Editing a nanobody against a Bradyrhizobium LuxR-type protein

The target was an HTH luxR-type domain-containing protein from Bradyrhizobium, and the starting design was a 115-residue nanobody.

Target sequence: MSPREKRLLRRLAQGKTDRKIAAEIGGRQDQIALQRHRLIERLQIRSQEQLEALAEEFAGWPERTGDGKPESGRRQP

Starting design: QVQLQESGGGLVQAGGSLRLSCAVSGIIFSILDMYWYRQAPGKQRELVAIIYSDGDINYADSAKGRFTISRDNTKNTVYLQMDNLKPEDTAVYYCNASRGVSLYWGQGTQVTVSS

The two are predicted to dock like this:
Amino acid sequence: MSPREKRLLRRLAQGKTDRKIAAEIGGRQDQIALQRHRLIERLQIRSQEQLEALAEEFAGWPERTGDGKPESGRRQP
Amino acid sequence: QVQLQESGGGLVQAGGSLRLSCAVSGIIFSILDMYWYRQAPGKQRELVAIIYSDGDINYADSAKGRFTISRDNTKNTVYLQMDNLKPEDTAVYYCNASRGVSLYWGQGTQVTVSS
């Protein structure tokens, strides 16, 4: 997974829009949308839980909140 | 079952126009973000246009000024109006629907632009 794909994966787990992601990591909204779709398909992401698990493993998510605690994950079903 | 069915493709001379349609069933249409992609032989799939569920629209550079995406929530249908077609627009055009991480693809419709 490329560094750009890791940055994208983290922001997808955070629920950011294509517009916000483009502003933060560069590119146009249409480029971000294509890269998101390719990443979802390639990683076979089928749920928010799978997305968050992959971001945790490969993309340094959740980020720390500044008090030393990671952001809480959602309880797994 | 969610189903996406493209139509409106065909053979057209350069400078001509086509309107593609994608009818969606099996899911609430008004909450979907809708996409048109295309893929020419031997090339990677590329995005053409996006219309989000809130009505926001975005175009790839190749589509700007020539193509118009629109949606009709009463007909559960997204459209791609393609004007001033060029031979390089020849491709299979795919519609895609997205909600969260769920992606739904149509089977595609062939567009062929002759000189």

All structures here, and every gain or loss reported, were computational estimates rather than measurements. Numbering runs sequentially along each chain, not by an antibody scheme.

The nanobody sat against a largely helical surface. Its Tyr35, Tyr37, Asn96 and Leu103 gathered around target His37, with Tyr35 also hydrogen-bonding to Arg36. From CDR2, Tyr52 hydrogen-bonded to target Asp18, and Asn58 to the backbone of Asp30. In CDR3, Val101 lay against target Ile45, Ser47 and Leu51. Framework residues Arg45 and Asp61 formed salt bridges with target Glu41 and Arg28, respectively. Each variant was made from the best design so far, called the reference. Edits always refer to the binder.

1. The predicted binding outcome for Ile50Val, compared with the reference, was a loss. In CDR2, Ile50 had only grazed target Gln29, Asp30 and Ala33, yet with valine no reliable pose emerged. Such light contacts did not explain why one methyl group mattered.

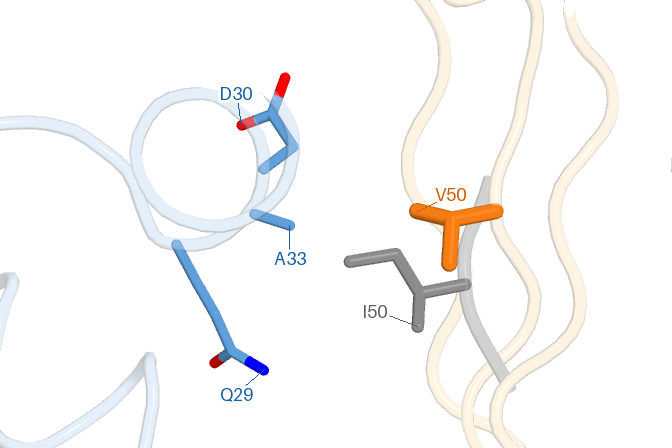
Ile50Val near target Gln29, Asp30 and Ala33, with the old side chain gray, the new one orange and target residues blue. Throughout, dashed lines are the polar contacts of just the one model drawn; a bond that most other predictions lack is treated as absent in the text.

2. The model suggested that Tyr52Glu left affinity lower than before. The tyrosine had hydrogen-bonded to target Asp18, and the variant could not be placed with confidence. Glutamate normally cannot donate that bond, and its negative charge may have repelled the aspartate.

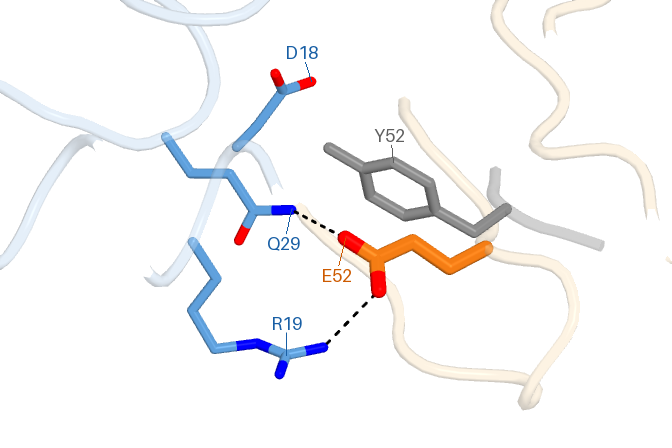
Tyr52Glu with target Asp18, Arg19 and Gln29.

3. With the reference as baseline, Asn58Gly and Leu103Phe together lowered predicted affinity. The pair removed the amide that bonded to the backbone of target Asp30 and enlarged the CDR3 side chain resting on His37 and Ile40. The pose became uncertain, and either edit could have been responsible.

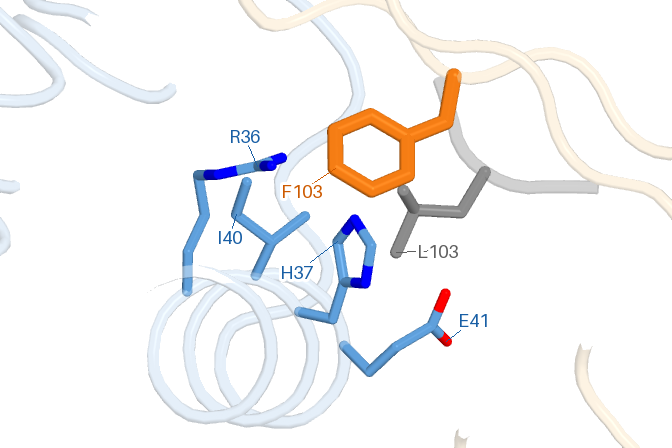
Leu103Phe with target Arg36, His37, Ile40 and Glu41.

4. In the Leu103Val variant, modelled recognition of the target was poorer than in the reference. No dependable pose was found. The shorter valine may have been unable to fill the space leucine occupied against target His37 and Ile40.

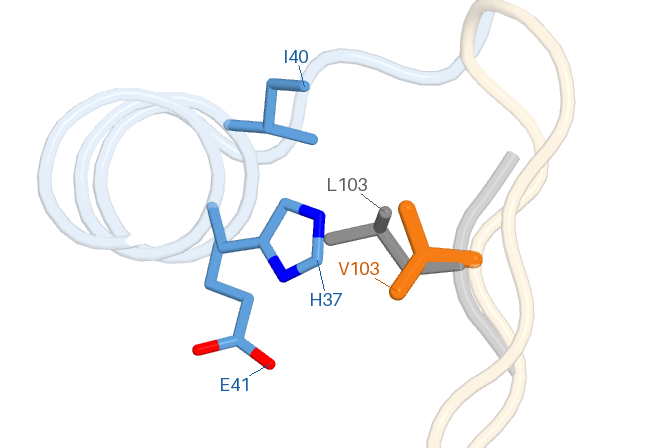
Leu103Val, laid onto the earlier design's pose, with target His37, Ile40 and Glu41.

5. For Leu103Phe alone, the computed outcome was a loss. The pose was again uncertain, so this edit was harmful even without Asn58Gly. With both a smaller and a larger side chain faring worse, the spot against target His37 and Ile40 appeared to need a close fit.

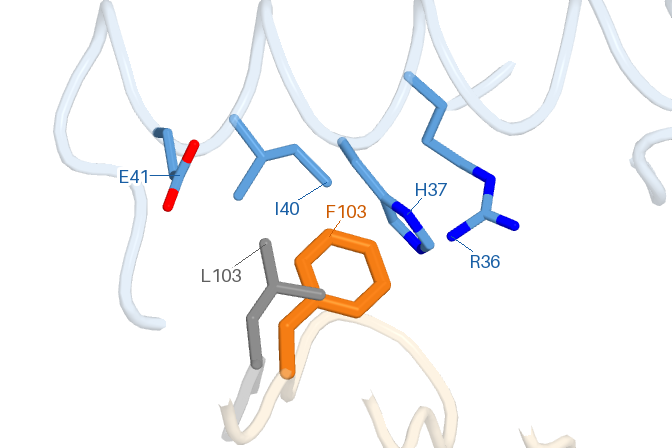
Leu103Phe beside target Arg36, His37, Ile40 and Glu41.

6. According to the model, Leu103Ile left affinity below that of the reference. Isoleucine still rested on target His37 and Ile40, so the contacts did not account for the drop. It matches leucine in size but branches nearer the backbone, which suggested that shape mattered too.

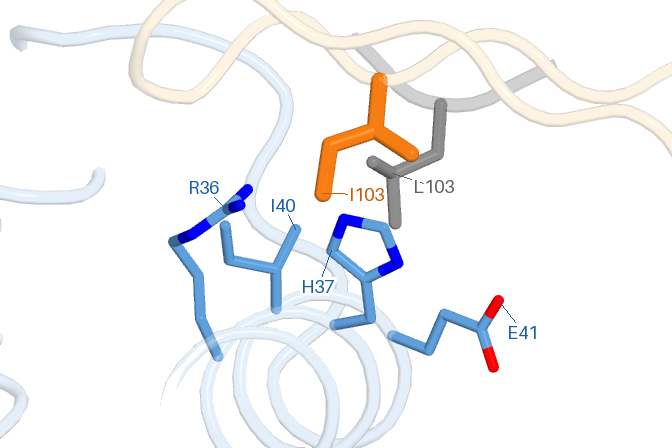
Leu103Ile with target Arg36, His37, Ile40 and Glu41.

7. Relative to the reference, Tyr52Asp reduced expected affinity and left the binding mode unresolved. Like glutamate, aspartate replaced a ring and a hydrogen-bond donor with a negative charge, plausibly a poor neighbor for target Asp18.

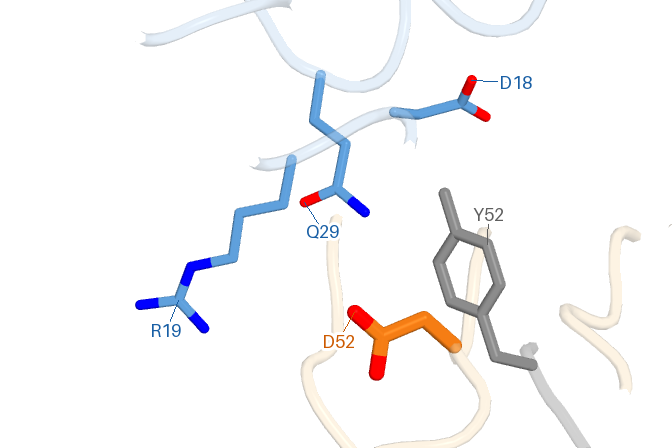
Tyr52Asp with target Asp18, Arg19 and Gln29.

8. In the variant combining Tyr59Ile and Ser98Gln, predicted recognition was poorer. In CDR2, Tyr59 had brushed target Asp30, whereas isoleucine made no lasting contact. In CDR3, Ser98 had scarcely reached target Arg36 and His37, whereas glutamine hydrogen-bonded to both. The added bonds did not yield a net gain, and the two edits' effects could not be separated.

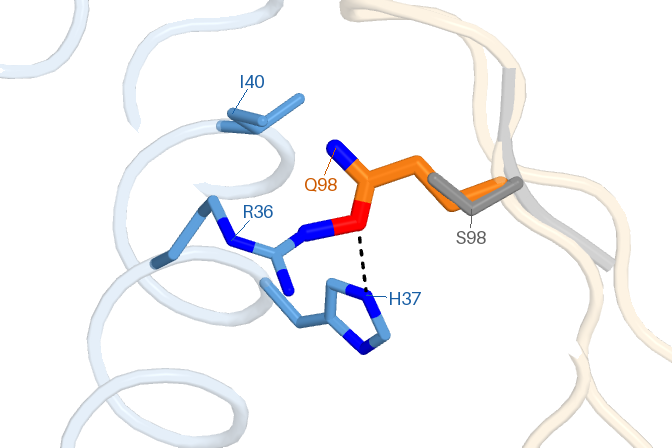
Ser98Gln with target Arg36, His37 and Ile40.

9. The modelled outcome for Tyr59Trp with Asn96Ser was a loss. One edit enlarged a residue at the fringe of target Asp30, and the other shortened a CDR3 residue lying against His37. No trustworthy pose remained to show which mattered.

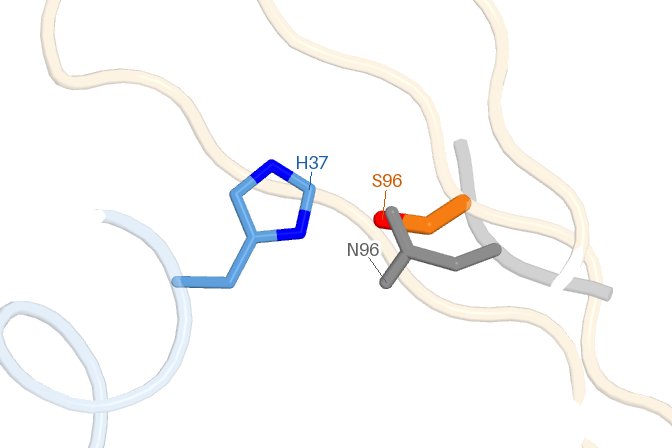
Asn96Ser with target His37.

10. The model indicated that Ile50Leu with Leu103Val left affinity lower, with no well-defined pose. Leu103Val had already been unfavorable alone, presumably through poorer packing on target His37 and Ile40. Leucine at position 50, near Asp30 and Ala33, did not rescue it.

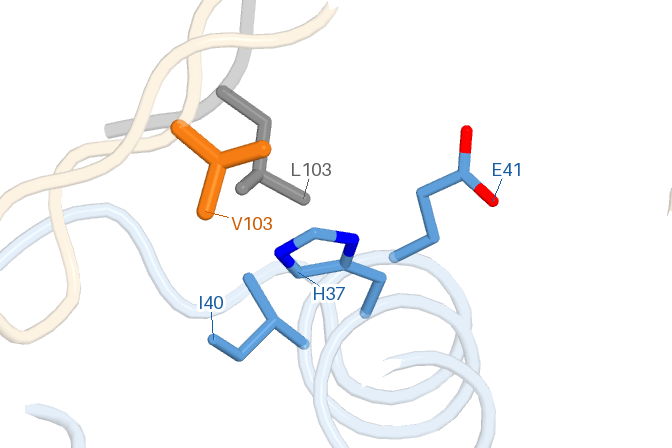
Leu103Val with target His37, Ile40 and Glu41.

11. Against the reference, Val101Ile raised predicted affinity. Isoleucine kept valine's contacts with target Ile45, Ser47 and Leu51 and also reached Leu12 and Ile40, so the extra methyl group probably covered more of this mostly nonpolar patch. Elsewhere, the backbone of binder Gly100 bonded to target Arg36, Tyr52 settled against Gln29 and Asn58 against Asp30, while binder Leu47 lost its packing on Asp30. This variant became the reference.

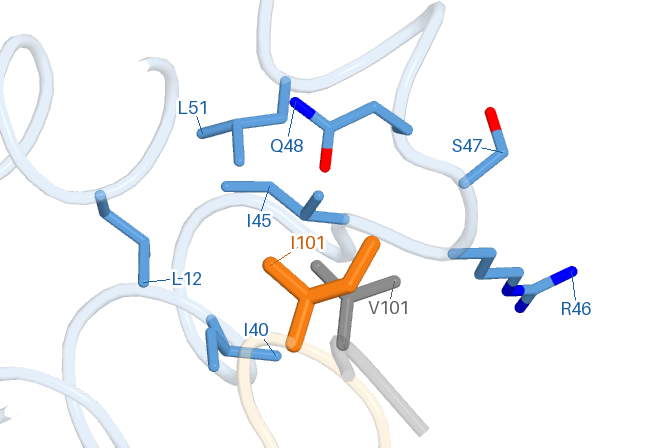
Val101Ile among target Leu12, Ile40, Ile45, Arg46, Ser47, Gln48 and Leu51.

12. In the Tyr35His and Asn58Glu variant, computed recognition was far poorer, and the pose was indeterminate. In CDR1, Tyr35 had lain against target Ala33 and His37 and bonded to Arg36, a span perhaps too long for histidine. Glutamate at position 58 would have put a negative charge beside target Asp30. Either change could have contributed.

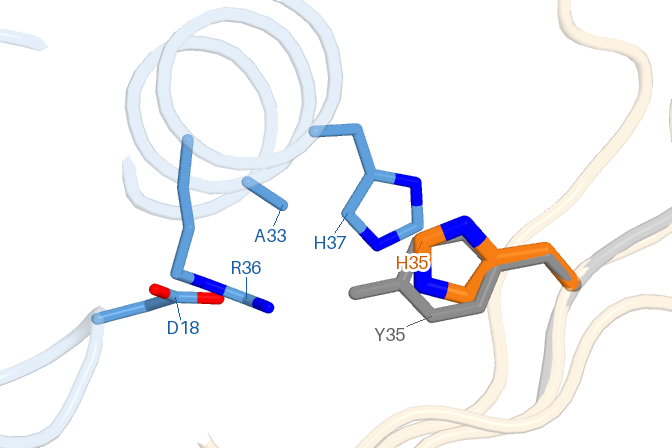
Tyr35His, laid onto the earlier design's pose, with target Asp18, Ala33, Arg36 and His37.

13. The predicted outcome for Ser98Glu was a gain. In the current reference, serine hydrogen-bonded to target Arg36. Glutamate formed a salt bridge there and added a hydrogen bond to His37, so its reach and complementary charge were the likely benefit. Among other shifts, binder Leu47 returned to target Asp30 and Tyr52 traded packing on Gln29 for a hydrogen bond, while a salt bridge from binder Asp54 to target Arg19 disappeared. Ser98Glu was carried forward.

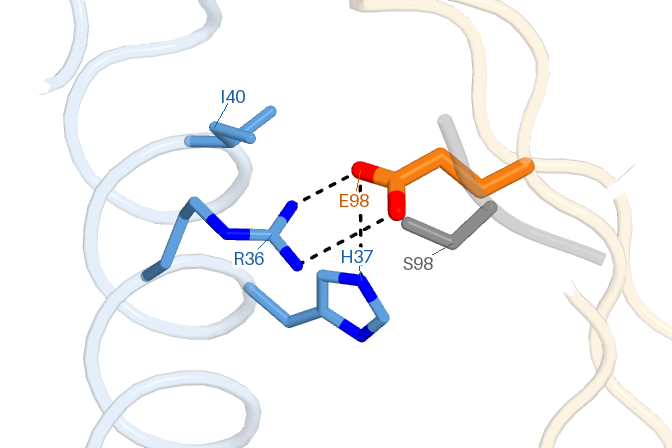
Ser98Glu with target Arg36, His37 and Ile40.

14. The model suggested that Tyr35His with Ile50Asn left affinity far lower than before. The pair replaced the tyrosine engaging target Arg36 and His37 and put a polar amide where isoleucine had skimmed Asp30 and Ala33. The binder could not be reliably positioned. Both large losses so far included Tyr35His, but neither isolated it.

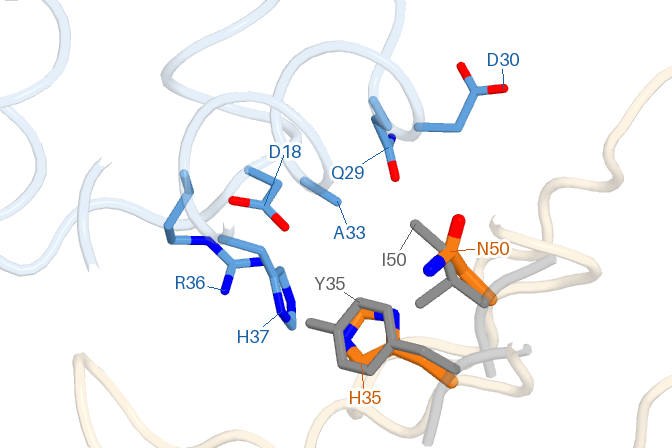
Tyr35His and Ile50Asn with target Asp18, Gln29, Asp30, Ala33, Arg36 and His37.

15. With the reference as baseline, Ile101Val and Ser102Lys together raised expected affinity. The restored valine kept target Ile45 and Ser47, gave up Ile40 and picked up Arg46. Ser102 had made no persistent contact, and lysine only grazed target Arg46. Binder Leu103 also gained packing on Glu41. These contacts offered no clear explanation, particularly as isoleucine had earlier been favored at position 101. Both edits were kept.

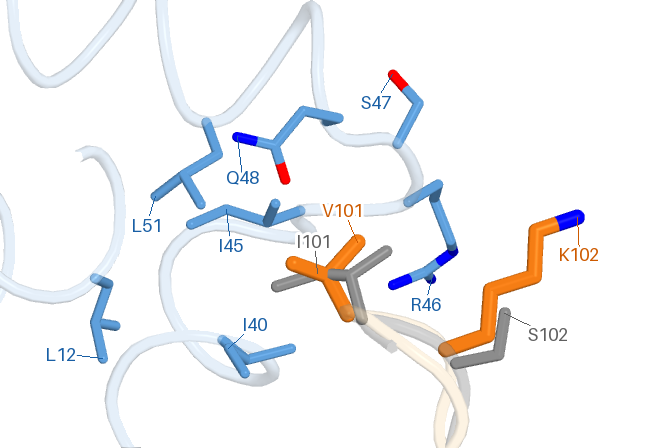
Ile101Val and Ser102Lys with target Leu12, Ile40, Ile45, Arg46, Ser47, Gln48 and Leu51.

16. In the Lys102Gly variant, predicted recognition was far poorer than in the reference. The faint contact with target Arg46 vanished, as did the salt bridge between binder Arg45 and target Glu41. Lysine's own contact seemed too slight to explain so large a drop. Glycine's flexibility may have loosened CDR3 between Val101 and Leu103.

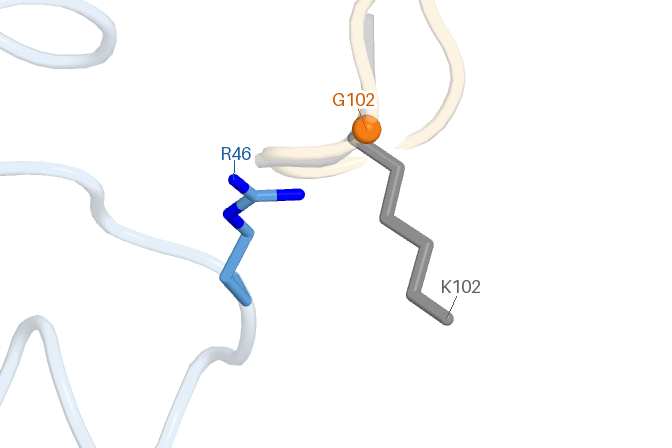
Lys102Gly with target Arg46.

17. The computed outcome for Tyr35Phe with Tyr52Ile was a large loss, with no credible pose. The edits removed two hydroxyl groups, one bonding to target Arg36 and the other to Asp18 and Gln29. The ring at position 52, which had rested on Asp18, went too. Keeping an aromatic ring at position 35 was not enough, though neither edit could be blamed individually.

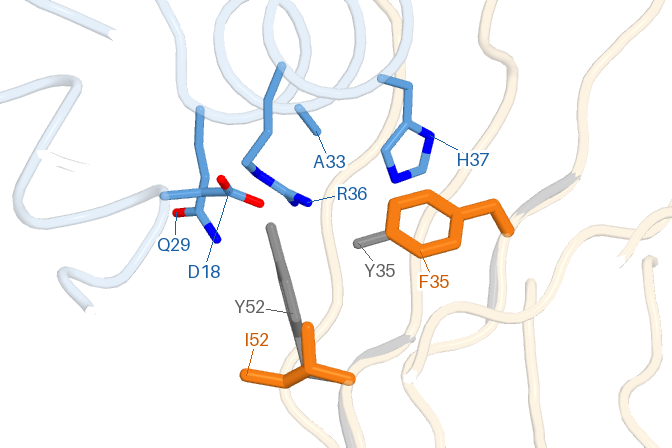
Tyr35Phe and Tyr52Ile, laid onto the earlier design's pose, with target Asp18, Gln29, Ala33, Arg36 and His37.

18. The model suggested that Tyr35Asp left affinity far lower, and it found no settled pose. Aspartate might seem a natural partner for target Arg36, but it was probably too short to reproduce either tyrosine's hydrogen bond or its packing on His37. This single edit showed that replacing Tyr35 could by itself cause a large predicted loss.

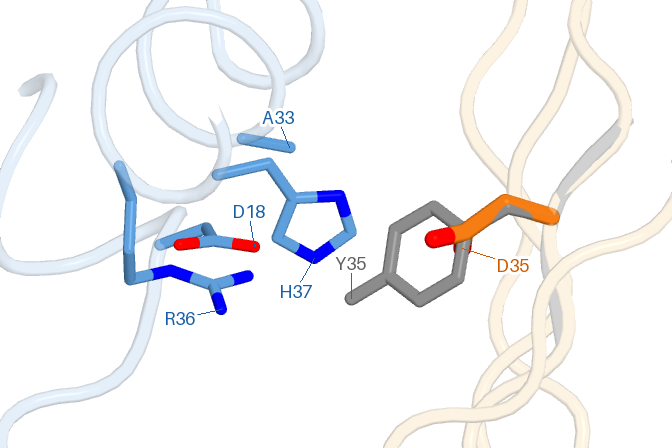
Tyr35Asp, laid onto the earlier design's pose, with target Asp18, Ala33, Arg36 and His37.

19. Relative to the reference, Asn58Thr lowered predicted affinity. Threonine lay against target Gln29 and Asp30 but lacked asparagine's hydrogen bond to the Asp30 backbone. Packing apparently did not make up for that bond.

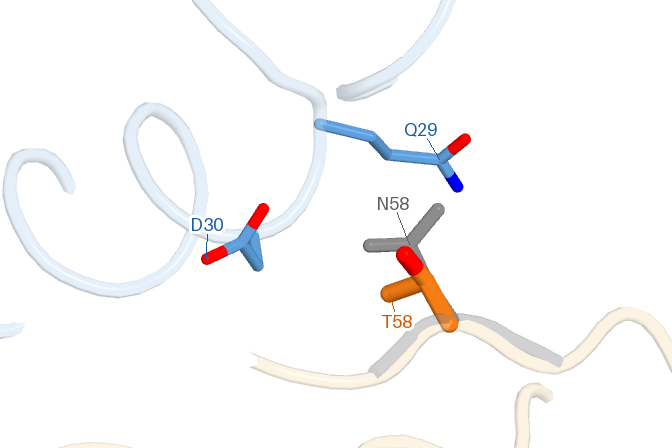
Asn58Thr with target Gln29 and Asp30.

The best design overall was variant 15, which was predicted to bind far better than the start and had a confidently modelled interface. With position 101 back to valine, it differed from the start only by Ser98Glu and Ser102Lys.

Final design: QVQLQESGGGLVQAGGSLRLSCAVSGIIFSILDMYWYRQAPGKQRELVAIIYSDGDINYADSAKGRFTISRDNTKNTVYLQMDNLKPEDTAVYYCNAERGVKLYWGQGTQVTVSS

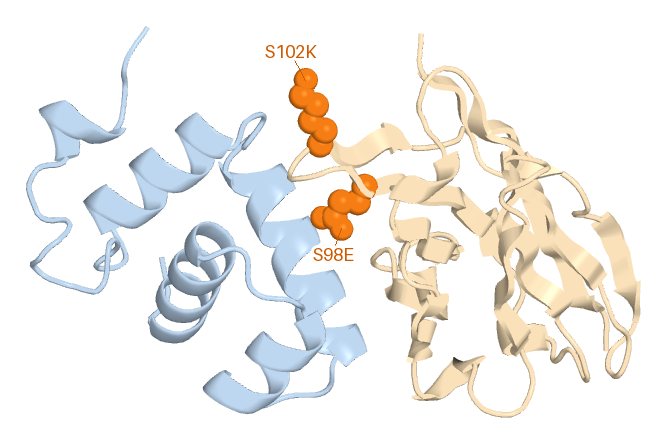
The whole final complex, with the target pale blue, the binder pale orange and the side chains that differ from the start as orange spheres.

The predictions favored a binder centered on target Arg36 and His37, with tyrosine at binder position 35 to bond and pack, glutamate at 98 to pair with the arginine, and leucine at 103 to fit against His37 and Ile40. In CDR2 they favored Tyr52 facing target Asp18 and Gln29, Asn58 bonding to the Asp30 backbone, and Ile50 alongside. In CDR3, position 101 suited a branched nonpolar residue against target Ile45, and the best design paired valine there with Lys102. Binder Tyr37 bonded to target His37, and binder Arg45, Asp56 and Asp61 formed salt bridges with target Glu41, Arg19 and Arg28, respectively, but these four positions were never varied.

The predictions argued against replacing Tyr35, placing an acid at 52, shortening Ile50 or Asn58, putting glycine at 102, and altering the size or branching of Leu103.